Scientist: The target is an HU family DNA-binding protein from Blautia: MQQDVIKFCCEATGQDGETVSSVANALLSYLCNEFEKGHSVDFGQDFGVFLVKRREQILPPGSPRTPKAPKYVVIFKAGSNLKRRLKKGVQDGTLL

The starting design is a 64-residue minibinder: MSNKEKLKNILAGFLSDLLALYKYAAKNGSEEEVEKAFDEMTQEYSDMMSELLNKIMAGEDEDS

Here is the predicted structure of the unmutated complex.
């Protein structure tokens, strides 16, 4: 976990770095576990959604092989409020 | 490092790069440049996450 993210969370919550780092790593583990189940994870319009899609592989005609395992795609789609905040940051020159 | 650990690191890196982009936007960027950079960053991270998830689902759990 990047130190700037941990520092921000420590300042925002008043918790020590060990506690914040432990919670952040648990959240990242939760995301990975949901992706392994083929589940999307939606954090709402203030951030976005991690979409997980399963793609069947279609073999070319005449292929001597059995179908391969399905392919997975993870797509982050930004929430509308996240994009708006980025544009407002440019206009205001302020970030919070 | 395992592929699962790499996926966690990619997710952590995405959050950190979002913060860096937001700071850049406040100082130097036009709205058009910031939106383009954000879309490119999002696509790059989506591609990396997809690659790692496919390795994990295929049972590849080793450094690469």
């Amino acid at each position: 976990m990047q130190q700037d993210v941990i520092k921000f969370c420590c300042e925002a919550t008043g918790q020590d770095g060990e506690t914040v780092s432990s919670v952040a790593n648990a959240l990242l583990s939760y995301l990975c576990n949901e992706f392994e189940k083929g589940h999307s994870v939606d954090f709402g319009q203030d951030f976005g959604v991690f979409l997980v899609k399963r793609r069947e592989q279609i073999l070319p005609p005449g292929s001597p092989r059995t179908p391969k395992a399905p392919k997975y795609v993870v797509i982050f789609k930004a929430g509308s409020n996240l994009k708006r905040r980025l544009k407002k940051g440019v206009q205001d020159g302020t970030l919070l | 490092m395992s592929n699962k650990e790499k996926l966690k690191n990619i997710l952590a890196g995405f959050l950190s790069d979002l913060l860096a982009l937001y700071k850049y936007a406040a100082k130097n960027g036009s709205e058009e440049e910031v939106e383009k950079a954000f879309d490119e960053m999002t696509q790059e991270y989506s591609d990396m996450m997809s690659e790692l998830l496919n390795k994990i689902m295929a049972g590849e759990d080793e450094d690469s």

What does the site look like?

Colleague: The binder's first helix lies across a hydrophobic surface that includes target Leu28, Leu31, Phe35, Phe47 and Phe50. Its second follows the target strand from Lys71 to Phe76, and both reach target Leu86. All structures and changes in binding here are computed, not measured.

Scientist: What happens with L19E and M57P?

Colleague: They are expected to reduce affinity greatly. Binder Leu19 originally rests against target Asp4, and binder Met57 against target Glu36 and Tyr72. The mutant cannot be placed reliably, but like charges meeting and a proline disrupting the helix are plausible causes.

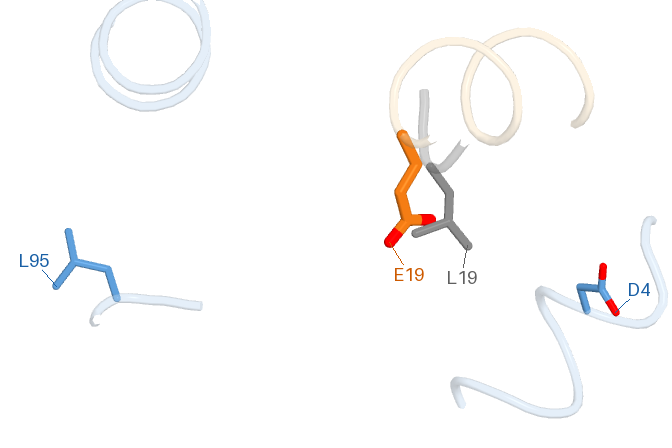
L19E near target Asp4 and Leu95, with the old side chain gray, the new one orange and target residues blue. These views use one predicted model apiece and draw its polar contacts as dashes; the text goes by what most predictions agree on, which may be fewer bonds.

Scientist: And L7V with L11A?

Colleague: That pair is computed to be unfavorable. Binder Val7 still meets target Cys32, but Ala11 only grazes the surface where leucine packed against target Leu31, Phe35 and Phe50. It probably leaves a hydrophobic hollow unfilled.

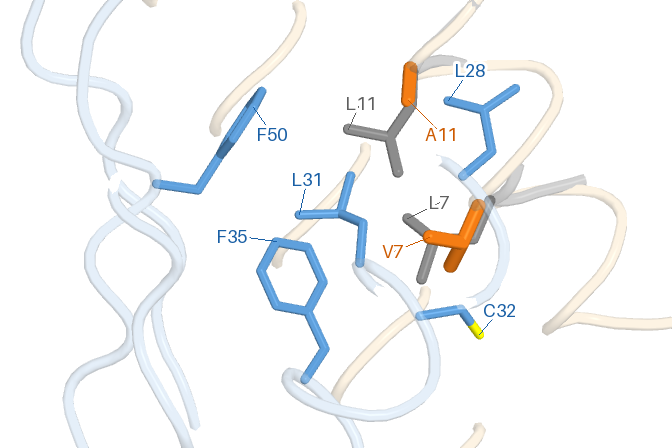
L11A and L7V beside target Leu31, Cys32, Phe35 and Phe50.

Scientist: What about F14K, L19I, E35K and D39E?

Colleague: They are computed to be strongly unfavorable, with no dependable bound structure. Binder Phe14 normally lies against target Phe50 and Phe76, where lysine could bury a charge. E35K also puts a like charge opposite its former salt-bridge partner, target Lys87.

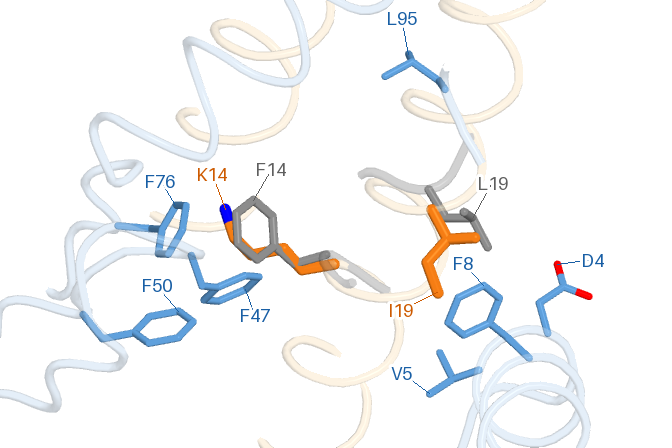
F14K and L19I with target Asp4, Phe47, Phe50 and Phe76.

Scientist: How do L15F and S50T fare?

Colleague: They are expected to enhance affinity, and this mutant becomes the working design, on which further substitutions build. Binder Phe15 keeps leucine's contact with target Phe47 and adds Met1, Leu28 and Leu31. Binder Thr50 retains the hydrogen bond to target Val74's backbone while also packing against Val73. Either may help by burying more nonpolar surface.

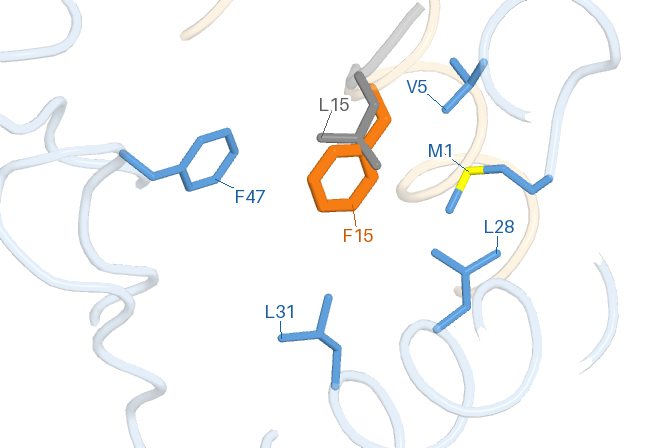
L15F among target Met1, Leu28, Leu31 and Phe47.

Scientist: What do K8Q, L11E and F14V do?

Colleague: Together they are expected to reduce affinity. Binder Gln8 loses target Leu28, and binder Glu11 loses target Phe50, although binder Val14 still reaches the aromatic cluster. A carboxylate against target Leu31 and Phe35 is probably costly, since it must shed water there.

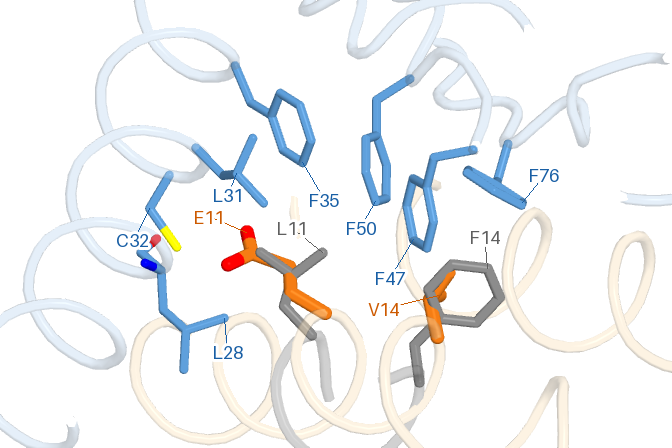
L11E and F14V beside target Leu31, Phe35, Phe50 and Phe76.

Scientist: And Y22A, A25V, S30N and F38V?

Colleague: This mutant is computed to be unfavorable. Binder Tyr22 and Phe38 both covered target Leu82 and Leu86, whereas their small replacements hardly reach the target. Binder positions 25 and 30 stay marginal, so lost packing is the likelier explanation.

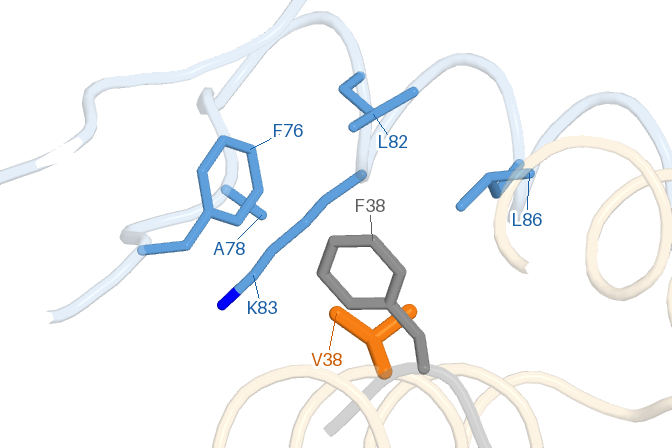
F38V facing target Ala78, Leu82, Lys83 and Leu86.

Scientist: What about Y22L, A26K and E31D?

Colleague: These are computed to be favorable, and all enter the working design. Binder Leu22 gives up tyrosine's hydrogen bond to target Leu82's backbone but packs against Leu82, Arg85 and Leu86. Binder Asp31 trades a hydrogen bond with target Gln91 for one to Lys88's backbone, while binder Lys26 only brushes target Leu96. The fit around this helix end may improve, though no substitution is isolated.

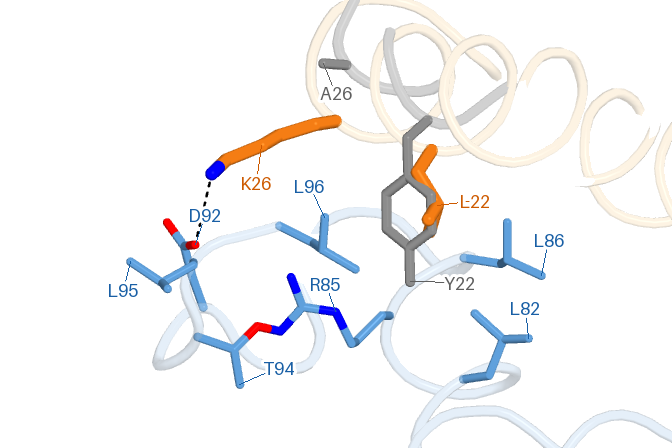
Y22L and A26K near target Leu82, Arg85, Leu86 and Leu96.

Scientist: How does I10A with S46T compare?

Colleague: Predicted affinity is essentially unchanged, so neither is kept here. Binder position 10 has no stable contact either way. Binder Thr46 exchanges serine's hydrogen bond to target Phe76's backbone for packing against Val74 and Ile75, perhaps an even trade.

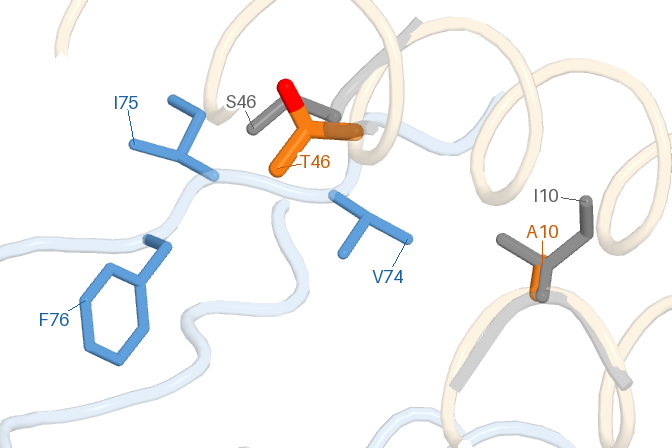
S46T and I10A with target Val74, Ile75 and Phe76.

Scientist: And S16H, L22F and M57L?

Colleague: They are expected to reduce affinity. Binder Phe22 reaches further, to target Leu95 and Leu96, and binder Leu57 keeps methionine's partners. However, binder His16 loses serine's hydrogen bond to target Asp4, which may outweigh the added packing.

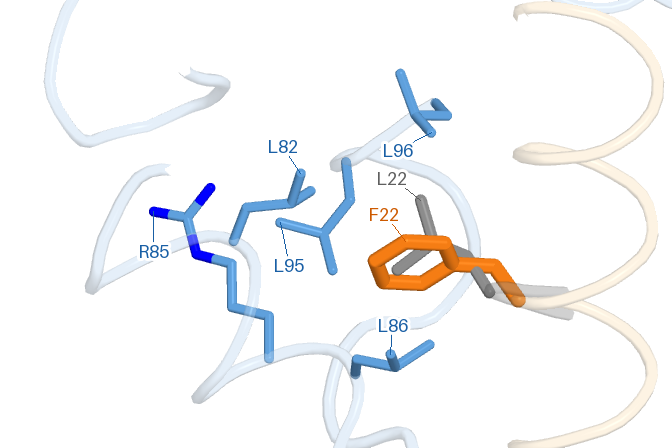
L22F beside target Leu82, Leu86, Leu95 and Leu96.

Scientist: What comes of K4R, K8M, Y45R and S46T?

Colleague: The set is expected to enhance affinity and joins the working design. Binder Arg4 keeps the salt bridge to target Glu36 and adds hydrogen bonds to Asn33 and Ser29's backbone. Binder Met8 drops lysine's hydrogen bond to target Ser29 but covers Leu28 as well as Cys32. Binder Thr46 lies along target Val74 to Phe76, and binder Arg45 makes no lasting contact. Since S46T was neutral alongside I10A, the first-helix substitutions seem the likelier contributors.

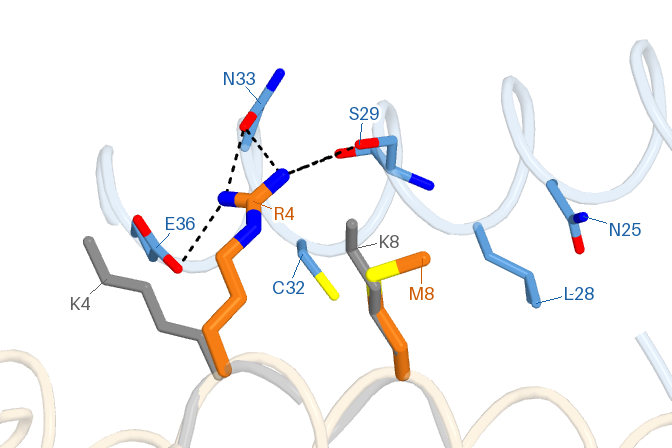
K8M and K4R near target Leu28, Ser29, Cys32, Asn33 and Glu36.

Scientist: What about K26L with N54Y?

Colleague: That is computed to be strongly unfavorable. Binder Asn54 hydrogen-bonds to target Tyr72's backbone, whereas tyrosine retains only the contact with target Lys71. Binder Leu53 also loses target Tyr72, and binder position 26 shifts from target Leu96 to Gln91. The strand's backbone probably needs a compact polar partner.

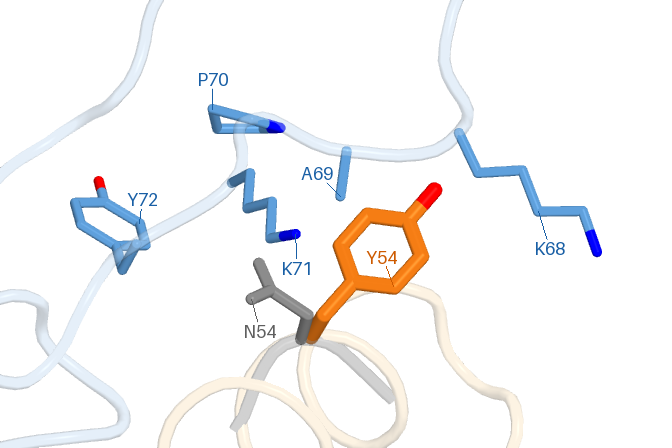
N54Y beside target Pro70, Lys71 and Tyr72.

Scientist: And G13M, F15I, L22I and N54F?

Colleague: They are expected to reduce affinity sharply. Binder Ile15 touches target Val5 instead of filling phenylalanine's pocket, binder Ile22 keeps only target Leu82, and binder Phe54 cannot hydrogen-bond to target Tyr72. Binder position 13 remains peripheral. Several anchors seem to weaken at once.

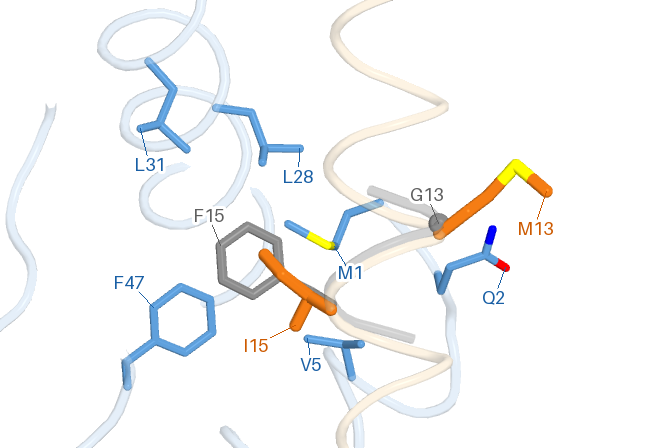
F15I and G13M with target Gln2, Val5, Leu28, Leu31 and Phe47.

Scientist: How do L7M, I10A and D31E fare?

Colleague: The combination is computed to be unfavorable. Binder Met7 adds target Phe35, and binder Ala10 stays out of contact. Binder Glu31 loses the hydrogen bond to target Lys88's backbone, as binder Arg4 does with target Ser29's, which may explain the decline.

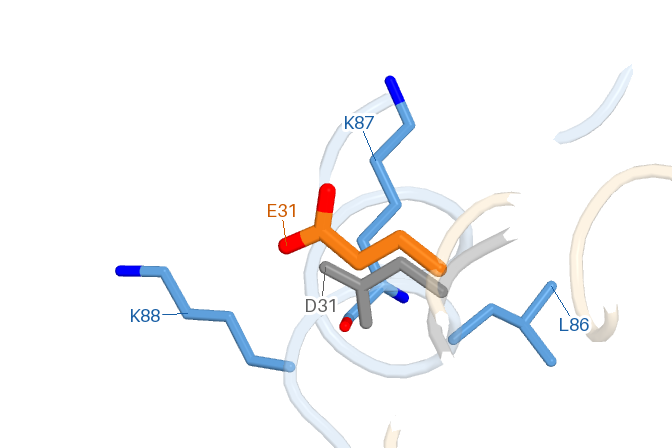
D31E near target Leu86, Lys87 and Lys88.

Scientist: What do L11I, T46S and L53V give?

Colleague: This mutant is expected to reduce affinity. Binder Ile11 swaps target Phe50 for Leu28, and binder Val53 swaps target Glu36 and Tyr72 for Val74. Binder Ser46 regains its hydrogen bond at the expense of packing. Side chains that branch close to the backbone may suit these helical sites less well than leucine.

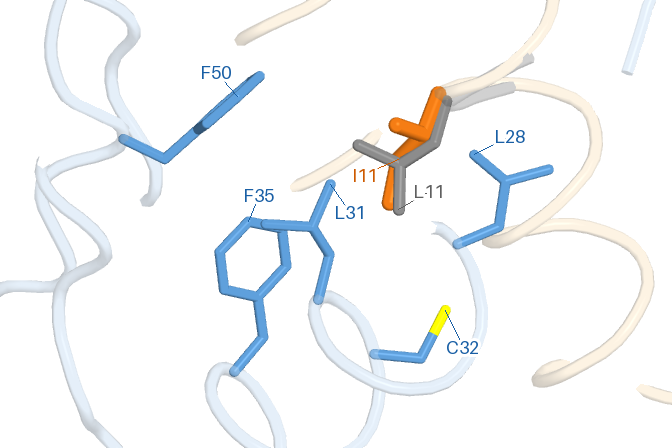
L11I among target Leu28, Leu31, Phe35 and Phe50.

Scientist: And L11N, L21A, L53M and M57Q?

Colleague: They are computed to be highly unfavorable. Binder Asn11 loses target Phe35 and Phe50, while binder Met53 and Gln57 both lose target Glu36. Binder position 21 was already marginal. A polar amide in the hydrophobic center is a plausible cause, though not a proven one.

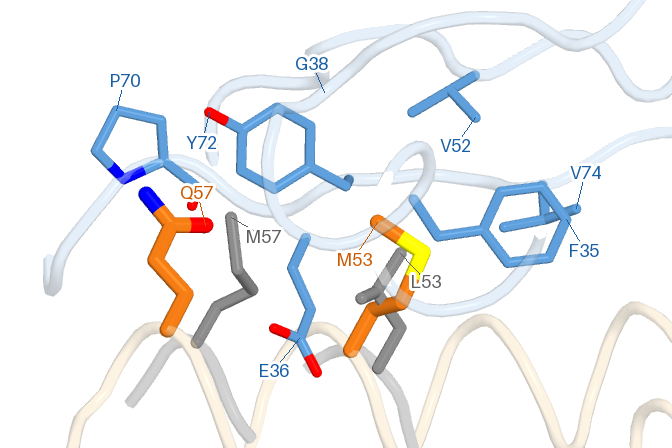
L53M and M57Q beside target Phe35, Glu36, Tyr72 and Val74.

Scientist: What about just I10A and D31E?

Colleague: The pair is expected to reduce affinity. Binder Glu31 reaches target Val90 and Gln91 but again gives up the bond to Lys88's backbone. Because binder position 10 makes no steady contact, and I10A was neutral with S46T, the longer acid is the more likely cause.

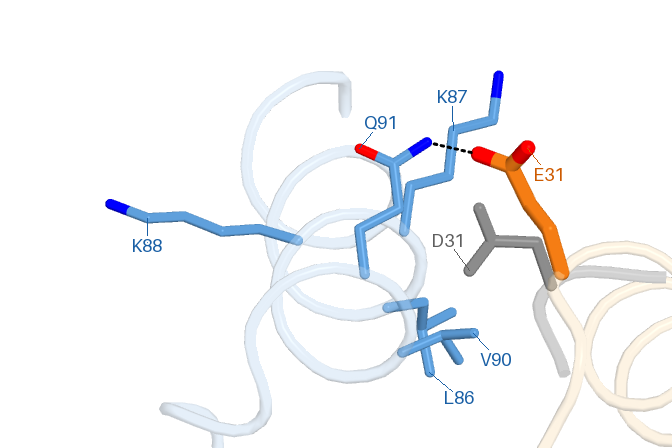
D31E with target Lys87, Lys88, Val90 and Gln91.

Scientist: How about L18Q, G29S and I56L?

Colleague: These are computed to be unfavorable. Binder Gln18 keeps target Phe47 but loses Leu82, while binder positions 29 and 56 keep their neighbors. That suggests a preference for a nonpolar side chain bridging those hydrophobic residues.

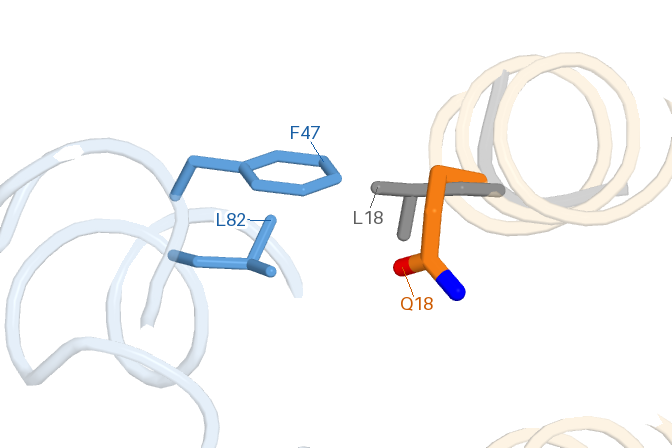
L18Q near target Phe47 and Leu82.

Scientist: And L22V with K26A?

Colleague: They are expected to reduce affinity. Binder Val22 merely skims target Leu86, where leucine spanned Leu82, Arg85, Leu86 and Leu96. Binder Ala26 also loses target Leu96. Both side chains appear too short.

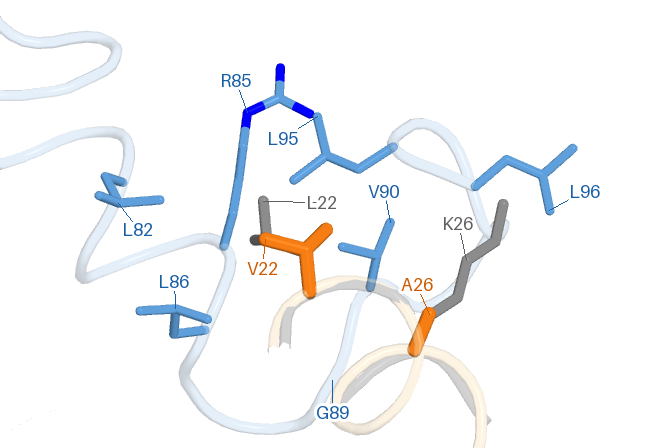
L22V and K26A facing target Leu82, Arg85, Leu86 and Leu96.

Scientist: What happens with R4Y, L7D, L21E and F38W?

Colleague: The mutant is computed to be very unfavorable, and its placement is too uncertain for contacts to explain why. It removes binder Arg4's salt bridge, puts an acid where binder Leu7 met target Cys32, and may overfill binder Phe38's site.

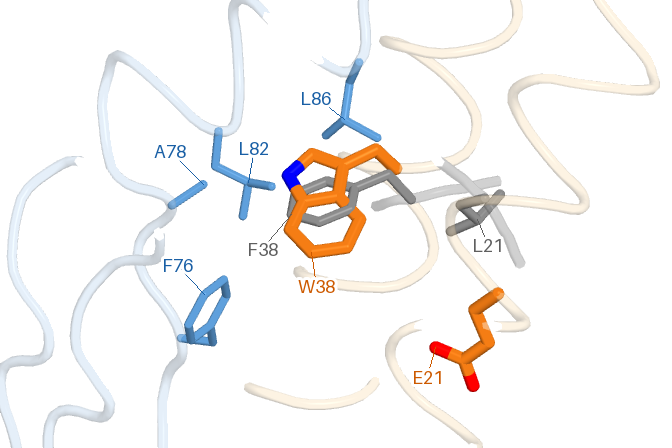
F38W and L21E laid onto the earlier design's pose, with target Phe76, Ala78, Leu82 and Leu86.

Scientist: Which design is best overall?

Colleague: The working design carrying K4R, K8M, L15F, Y22L, A26K, E31D, Y45R, S46T and S50T. Together these are expected to enhance affinity greatly over the start, and the interface is modelled with confidence. Its sequence is: MSNREKLMNILAGFFSDLLALLKYAKKNGSDEEVEKAFDEMTQERTDMMTELLNKIMAGEDEDS

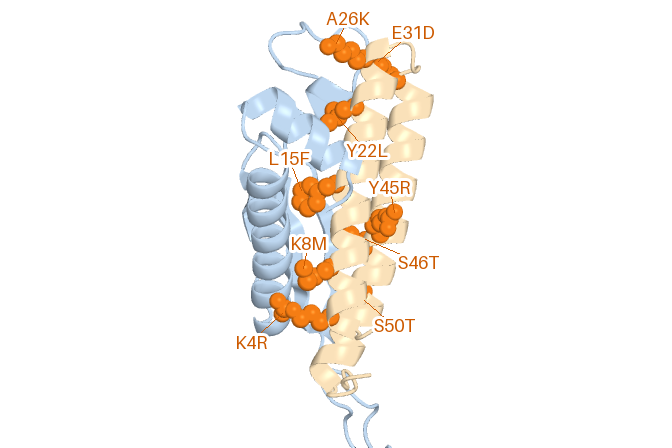
The final complex, with the target pale blue, the binder pale orange and side chains that differ from the start as orange spheres.

Scientist: So what does this target want from a binder?

Colleague: The predictions favor a well-filled hydrophobic center, with binder Leu11, Phe14, Phe15 and Leu18 over target Leu31, Phe35, Phe47 and Phe50. Around it, binder Leu22 and Phe38 cover target Leu82 and Leu86, binder Met8 covers target Leu28 and Cys32, and binder Leu53 and Met57 meet target Glu36 and Tyr72.

At the rim, they favor polar side chains of suitable reach: binder Arg4 for target Asn33 and Glu36, binder Ser16 for target Asp4, and binder Asp31, Thr50 and Asn54 for the backbone of target Lys88, Val74 and Tyr72, respectively.

On the binder, they disfavor charged or polar groups in the center, small or beta-branched residues at positions 11 and 22, aromatic rings at 54, glutamate at 31 and proline within a helix. Since every mutant combines substitutions, these individual preferences remain inferences.